Biochemist: The target is an RNA-binding protein from Methanomethylovorans involved in rRNA processing, or possibly one domain of it.

Its sequence is: MRDMKRLGTVLHAFGNGTLIIQGDDKAPKGEKPHVNSSVMDKTVKRIGKVTNYFGPVANPYYTVKLDRKVNTLEARHYLNERLYVQ

The starting binder is an antibody Fv: VH: QVQLQQSGPRLVRPSQTLSLTCAISGDSVSSNVRVWSWIRQSPSRGLEWLGRTVIIDEITNDYAVSVKSRITVNPDTSRNQFTLQLNSVTPEDTALYYCARTQLITDGGIGPFDYWGQGTLVTVSS VL: QSALTQPASVSGSPGQSITISCTGTSSDIGRYDYISWYQQHPDKAPKVLLYEVSKRPSGVSSRFSGSKSGNTASLTISGLQAEDQADYHCSSYATDNRFVFGGGTKLTVL

Backbone model:
Amino acid sequence: MRDMKRLGTVLHAFGNGTLIIQGDDKAPKGEKPHVNSSVMDKTVKRIGKVTNYFGPVANPYYTVKLDRKVNTLEARHYLNERLYVQ
Amino acid sequence: QVQLQQSGPRLVRPSQTLSLTCAISGDSVSSNVRVWSWIRQSPSRGLEWLGRTVIIDEITNDYAVSVKSRITVNPDTSRNQFTLQLNSVTPEDTALYYCARTQLITDGGIGPFDYWGQGTLVTVSS
Amino acid sequence: QSALTQPASVSGSPGQSITISCTGTSSDIGRYDYISWYQQHPDKAPKVLLYEVSKRPSGVSSRFSGSKSGNTASLTISGLQAEDQADYHCSSYATDNRFVFGGGTKLTVL
């Protein structure tokens, strides 16, 4: 099992289950998360997957599609939280 | 070979603090894909999850509502262990106490409690 | 007053199949599939039988199977054997990020 790495901090949560993540300047340099990487919260709970990235090469923004089981109230609780990938 | 070894006193007086230690071998308390929990068992309440600690960048702890005002769970990376402190105990805290591990499962998220300590029967009595 | 409700006891004869239920609220057990089952023999720590509703760890007999419908999870033990006499516990990782357990079921093999 590979260790988790920082993805970034949730900037926005949309009603369609999409989160926008600001890439973290403390994330490991060099290797970006792949599209479809599993996304975990700070309790080691899987909440969704990376669907895309955009913006600055060094610190991109990421899009995360939440699993359907994550409801709107839970999604809003991730605002300003750090998320992780393997 | 992962092994969880418990230690701590077996008799505690009412109003005192119950303290237990879970030493880890074959794994690391600082692994960010592991969650380390304390669970107790009594005839009247069965298995009861008390709380957990996990280290991802920083220590994250969560506790059961029933004990959260009295409980602390701490990891100790230098000794590769984690501890339970339960303050202001009463006879209702008499139970068999376990430490246990869960881990991240690929594609599934949180897995089961796959490794358990040997158990420590703690009696709270005058 | 466990968050998950199990029957206090069940019994069966060797060779039979038995089923143990585990019922809770949508938030405690219904919404997610982080449901596990544990077998506990006297004076021993619990041992994983199933996780994620129905998955078996390596080394666990295929006689143990699991399912979930709505807010109820079920453990089925087929081909009952004397060594199956034990306590059985269900657990779930609830939507509020807490682990919850059932009250336990004592299985007697007659």

Where does it sit on the target?

Structural biologist: The site centres on the target's K42 to K45 loop, with M4, R6, R82, Y84 and Q86 facing the heavy chain and K69 and E74 facing the light chain. I mark binder residues as heavy or light, numbered sequentially along each chain. All structures and outcomes here are computed predictions, and real binding may differ.

Biochemist: What does heavy S31->R + N32->K + V54->Y do to the starting design?

Structural biologist: The modelled interface improves, making this the running best. Heavy Y54 hydrogen bonds to the target's K42 backbone, which valine only grazed. Heavy K32 still rests on target D3 but loses M4, and heavy R31 has no stable contact. CDR-H3 also gains backbone hydrogen bonds to target V44 and Q86, though no single change can take the credit.

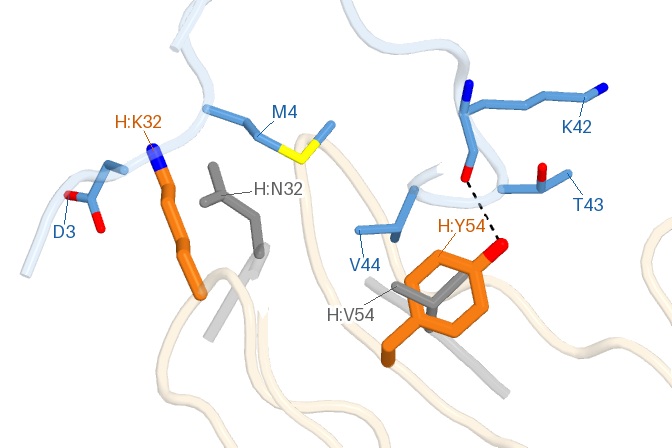
Heavy N32->K + V54->Y near target D3, M4 and K42, with old side chains gray, new ones orange and target residues blue. In every panel, a dashed line is a polar contact in that particular model; the text follows the consensus of the predictions, so the two can differ.

Biochemist: How about heavy R34->K + heavy D107->S + light N97->E?

Structural biologist: The modelled interface deteriorates sharply. Previously, heavy R34 lay against target M1, heavy D107 hydrogen bonded to S38 and Q86, and light N97 to T43 and K45. Disrupting those bonds may be responsible, but the mutant cannot be placed reliably enough to tell.

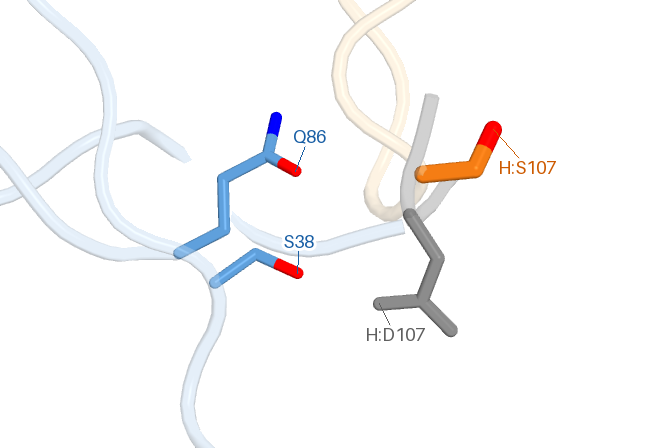
Heavy D107->S with target S38 and Q86.

Biochemist: And heavy K32->N + R34->K + Y54->V?

Structural biologist: This improves the modelled interface and is carried forward. Two changes are reversions: heavy N32 keeps touching target D3, while heavy V54 gives up the bond to K42. Heavy K34 leaves target M1. The benefit may lie elsewhere, as heavy V33 gains a backbone hydrogen bond to target D3 and heavy E58 a salt bridge to R82.

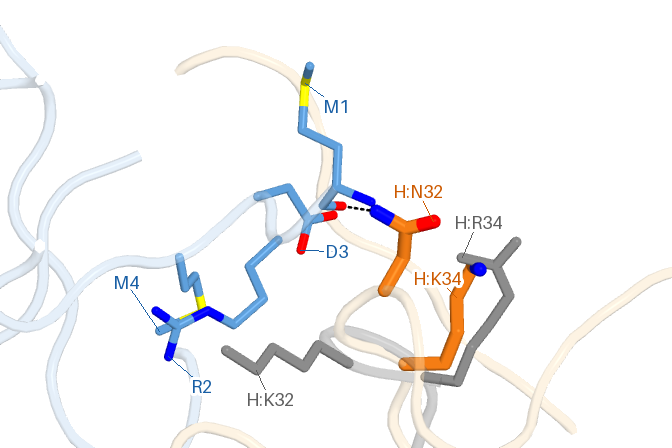
Heavy K32->N + R34->K beside target M1 to M4.

Biochemist: What comes of heavy R31->S + V33->T + D107->E?

Structural biologist: Here the modelled interface deteriorates. Heavy T33 loses valine's hold on target D3 and M4, and heavy E107 loses the hydrogen bonds to S38, R46 and Q86. Heavy position 31 had little contact to lose. Glutamate preserves the charge, so aspartate's shorter reach may matter, although this mutant does not isolate it.

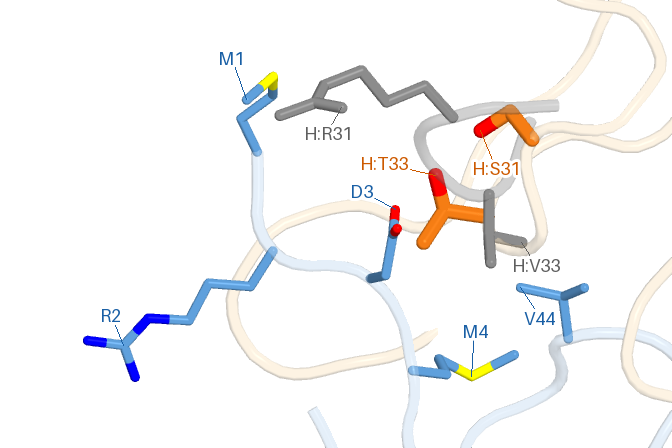
Heavy V33->T + R31->S with target M1 to M4 and V44.

Biochemist: What about heavy R31->M + light R31->Q + light N97->L?

Structural biologist: The modelled interface deteriorates again. Light Q31 replaces a salt bridge to target E74 with a hydrogen bond. Light L97 still touches target T43, but its nonpolar side chain cannot reproduce asparagine's hydrogen bonds to T43 and K45. Heavy M31 remains peripheral, so the light chain losses seem the likelier cause.

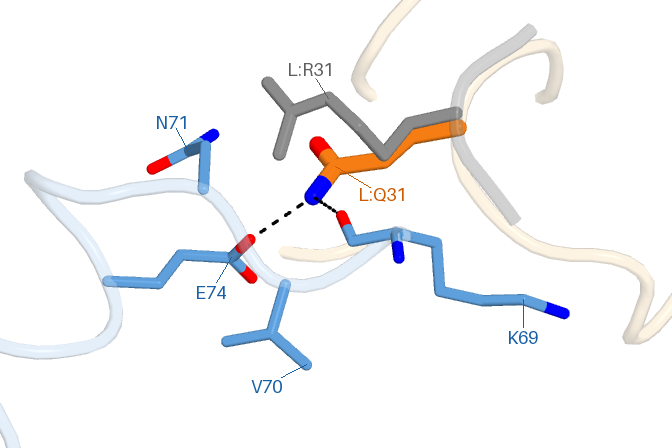
Light R31->Q near target K69 and E74.

Biochemist: And light R31->G alone?

Structural biologist: That is enough for the modelled interface to deteriorate. Arginine lay along target K69 and paired with E74, whereas glycine offers only a backbone hydrogen bond to K69. Heavy chain contacts shift too. Together with the glutamine mutant, this suggests that a long, positive side chain suits the position.

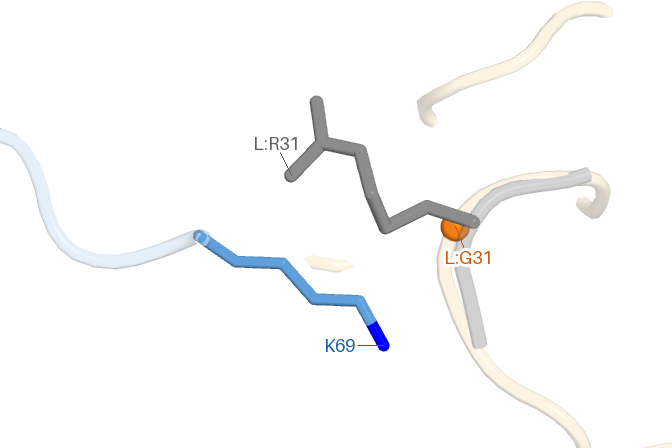
Light R31->G near target K69, with the old binder laid onto the new pose.

Biochemist: How does heavy R31->L + heavy D107->T + light N97->D fare?

Structural biologist: Its modelled interface deteriorates. Heavy T107 loses aspartate's hydrogen bonds, and heavy L31 only skims target R2. Light D97 trades asparagine's hydrogen bonds for a salt bridge to target K45, but also approaches the negative D41. Repulsion there could offset the new attraction.

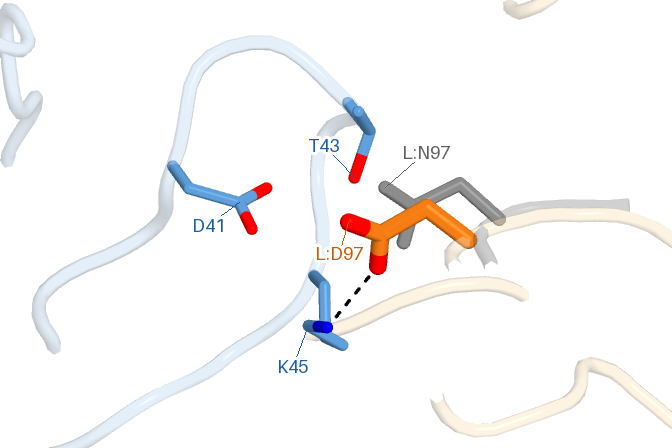
Light N97->D among target D41, T43 and K45.

Biochemist: What happens with light Y32->I + Y93->T + N97->Q?

Structural biologist: There is a large deterioration in the modelled interface. Light Y32 rested against target K45 and K69, and light Y93 hydrogen bonded to T43; neither smaller replacement keeps a lasting contact. Light Q97 touches target K45 without asparagine's hydrogen bonds. The tyrosines probably supply reach and surface that the replacements lack.

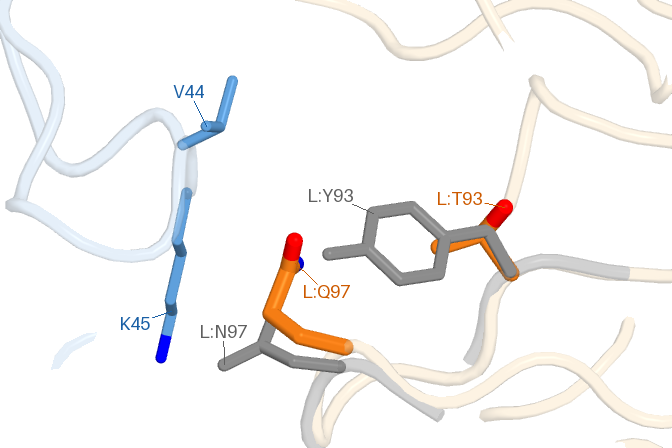
Light N97->Q + Y93->T near target V44 and K45, with the old binder laid onto the new pose.

Biochemist: And heavy I56->M?

Structural biologist: The modelled interface deteriorates. Both side chains sit against target M4, K42 and Y84, so the local contacts do not explain it. Heavy D107 loses its backbone bond to target Q86, and branched isoleucine may fit more firmly than flexible methionine.

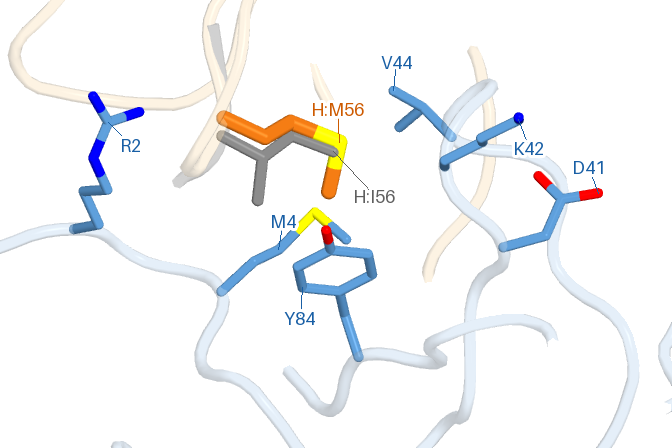
Heavy I56->M with target M4, K42 and Y84.

Biochemist: What does heavy W36->D do?

Structural biologist: It improves the modelled interface and joins the running best. Neither residue at this CDR-H1 position makes a consistent target contact. Heavy I110 gains contact with target V44, while heavy I56 loses M4. An indirect effect on loop shape is possible, but the contacts give no clear reason.

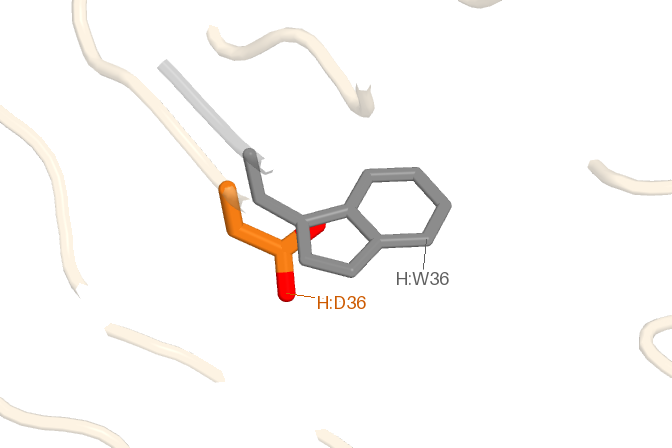
Heavy W36->D, with no target residue close enough to draw.

Biochemist: How about heavy R31->S + N32->S?

Structural biologist: The modelled interface is essentially unchanged, so the running best stays. In it, heavy R31 now touches target D3 and heavy N32 bonds to the M4 backbone. Both serines hydrogen bond to target D3 instead, apparently an even exchange.

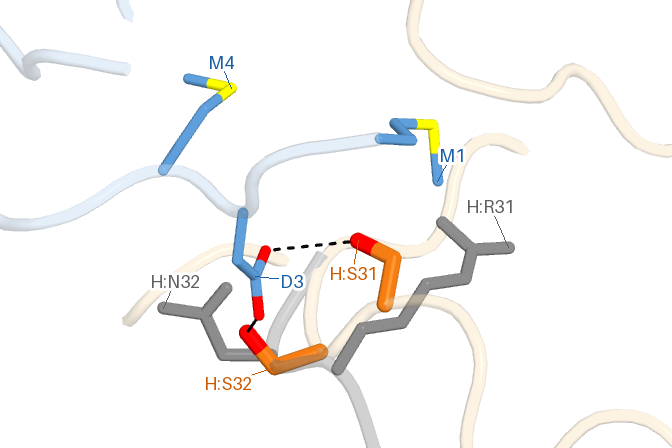
Heavy R31->S + N32->S beside target M1, D3 and M4.

Biochemist: And heavy T60->W?

Structural biologist: With that change, the modelled interface deteriorates. Tryptophan keeps threonine's contact with target K42 and adds a hydrogen bond to Y84. However, light R31 comes off target K69, and light A94 loses its backbone bond to K45. Accommodating the large ring may cost more than it gains locally.

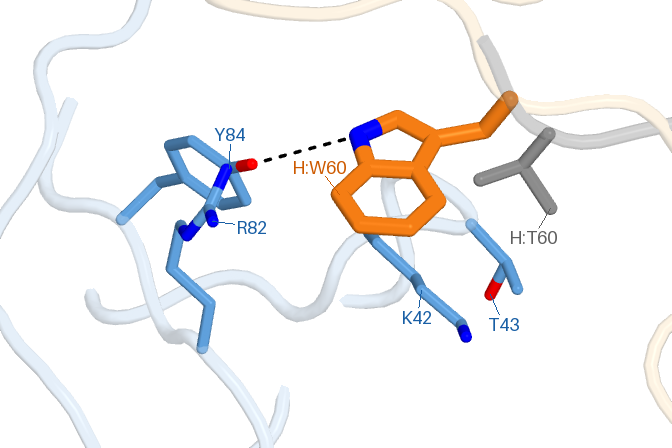
Heavy T60->W near target K42, T43, R82 and Y84.

Biochemist: What follows from heavy R52->K + T106->V?

Structural biologist: The modelled interface improves, and both changes are kept. Heavy K52 drops arginine's faint contact with target T43, while heavy V106, like threonine, only brushes Q86. Heavy I56 regains target M4. That hydrophobic contact may help, but neither change has a direct contact that explains the gain.

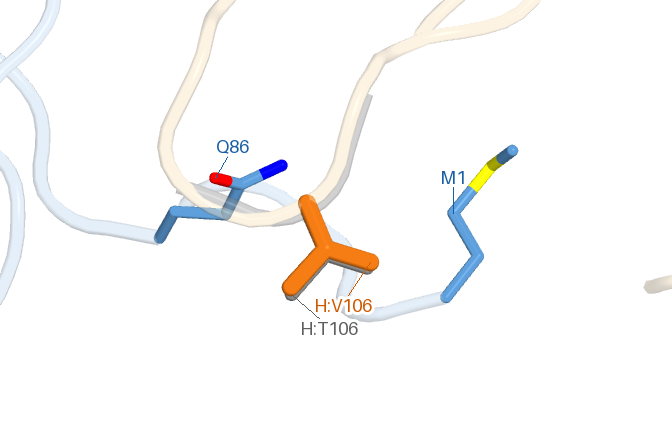
Heavy T106->V with target M1 and Q86.

Biochemist: What about heavy E58->Y?

Structural biologist: The modelled interface holds level, and the change is not kept. Tyrosine gives up the salt bridge to target R82 and makes only glancing contacts. Heavy D57 now touches target R82, which may compensate.

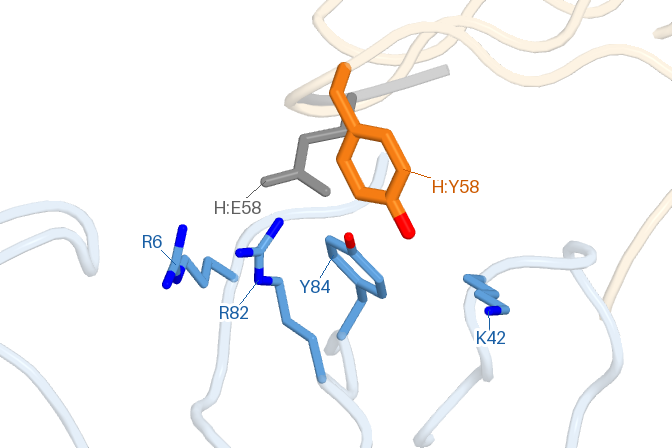
Heavy E58->Y near target K42, R82 and Y84.

Biochemist: And heavy E58->D?

Structural biologist: Again the modelled interface is about the same, so glutamate stays. The shorter acid still pairs with target R82. Since tyrosine does comparably without that salt bridge, it appears dispensable.

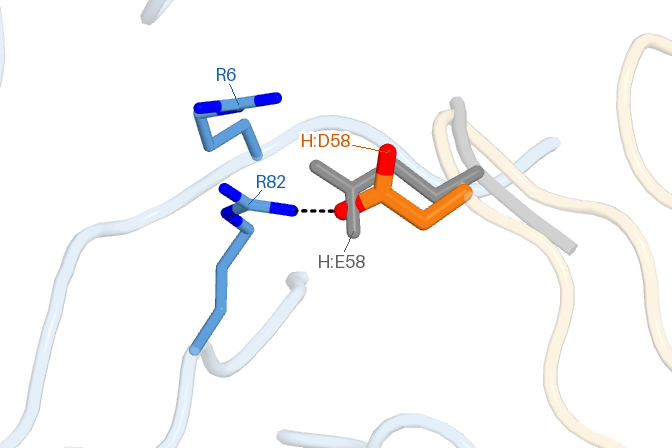
Heavy E58->D with target R6 and R82.

Biochemist: How does light A94->S compare?

Structural biologist: It makes little difference to the modelled interface, and the running best stands. Both residues hydrogen bond to target K45 through their backbone, which probably explains why either small side chain serves.

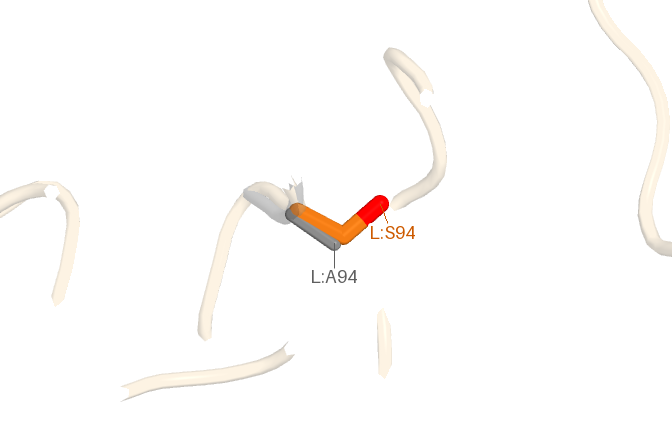
Light A94->S, with no target residue drawn.

Biochemist: What happens with heavy G109->W + light T95->D?

Structural biologist: The modelled interface deteriorates greatly. Both original residues made only marginal contact. Heavy W109 now presses on target R46, while heavy D107 and heavy I110 lose their backbone bonds to R46 and V44, respectively. Light D95 puts a negative charge near target E74. Loop distortion and repulsion could both contribute.

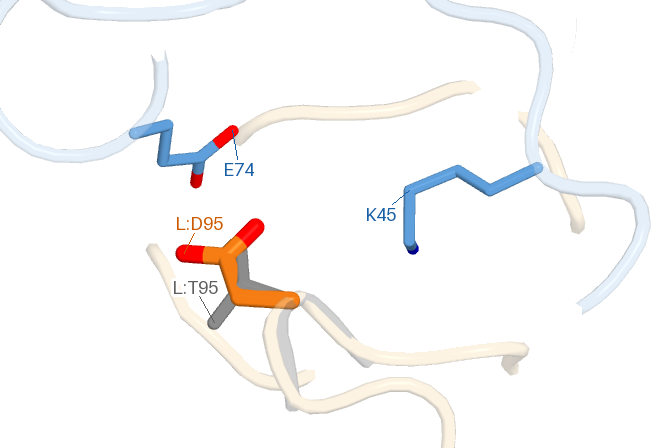
Light T95->D near target K45 and E74.

Biochemist: And heavy R31->N + heavy D57->M + light T95->K?

Structural biologist: This mutant's modelled interface deteriorates severely, with no dependable placement on the target. Heavy D57 had formed a salt bridge with target R6 and a hydrogen bond with Y84, whereas the other two residues hardly made contact. Losing that acid is a plausible cause, though it is not isolated.

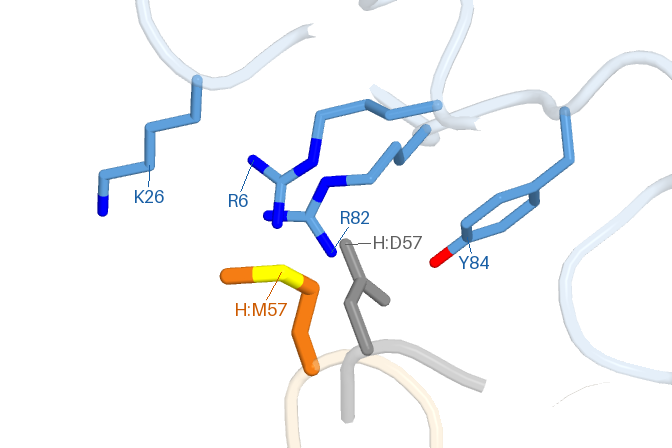
Heavy D57->M near target R6, R82 and Y84, with the mutant laid onto the earlier design's pose.

Biochemist: Which design is best overall?

Structural biologist: The one carrying heavy S31->R + R34->K + W36->D + R52->K + T106->V, with the light chain unchanged. Its modelled interface is greatly improved over the start and is predicted with confidence.

Its sequence is: VH: QVQLQQSGPRLVRPSQTLSLTCAISGDSVSRNVKVDSWIRQSPSRGLEWLGKTVIIDEITNDYAVSVKSRITVNPDTSRNQFTLQLNSVTPEDTALYYCARTQLIVDGGIGPFDYWGQGTLVTVSS VL: QSALTQPASVSGSPGQSITISCTGTSSDIGRYDYISWYQQHPDKAPKVLLYEVSKRPSGVSSRFSGSKSGNTASLTISGLQAEDQADYHCSSYATDNRFVFGGGTKLTVL

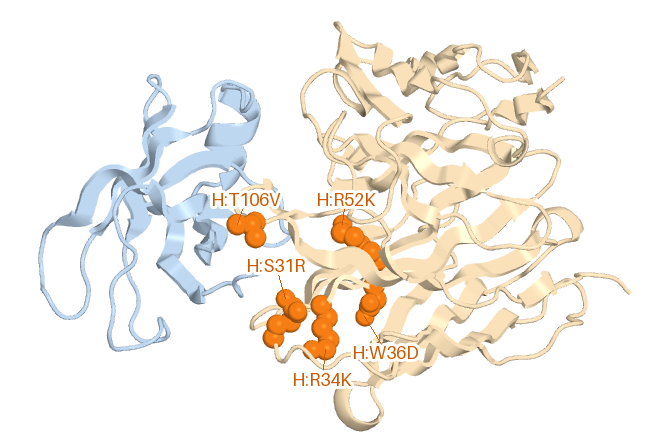
The final complex, with the target pale blue, the binder pale orange and side chains that differ from the start as orange spheres.

Biochemist: So what does this target want from a binder?

Structural biologist: The predictions favor preserving the main contacts, since the retained changes all lie outside them. On the heavy chain, that means hydrophobic V33, I56 and L104 around target M4, with isoleucine preferred to methionine at 56, and heavy I110 against target V44. They also favor short acids at heavy D57, facing target R6 and Y84, and heavy D107, facing S38, though that evidence comes from combined changes.

On the light chain, they favor positive R31 opposite target E74, and the best design keeps acidic light D33 opposite K69. Combined changes also point to tyrosines at light 32 and 93 and a neutral, hydrogen-bonding light N97 around target T43 and K45.

Heavy 31, 32 and 58 and light 94 tolerate some variation. The predictions disfavor bulk at heavy 60 and, less certainly, bulk at heavy 109 or acids placed beside target D41 and E74.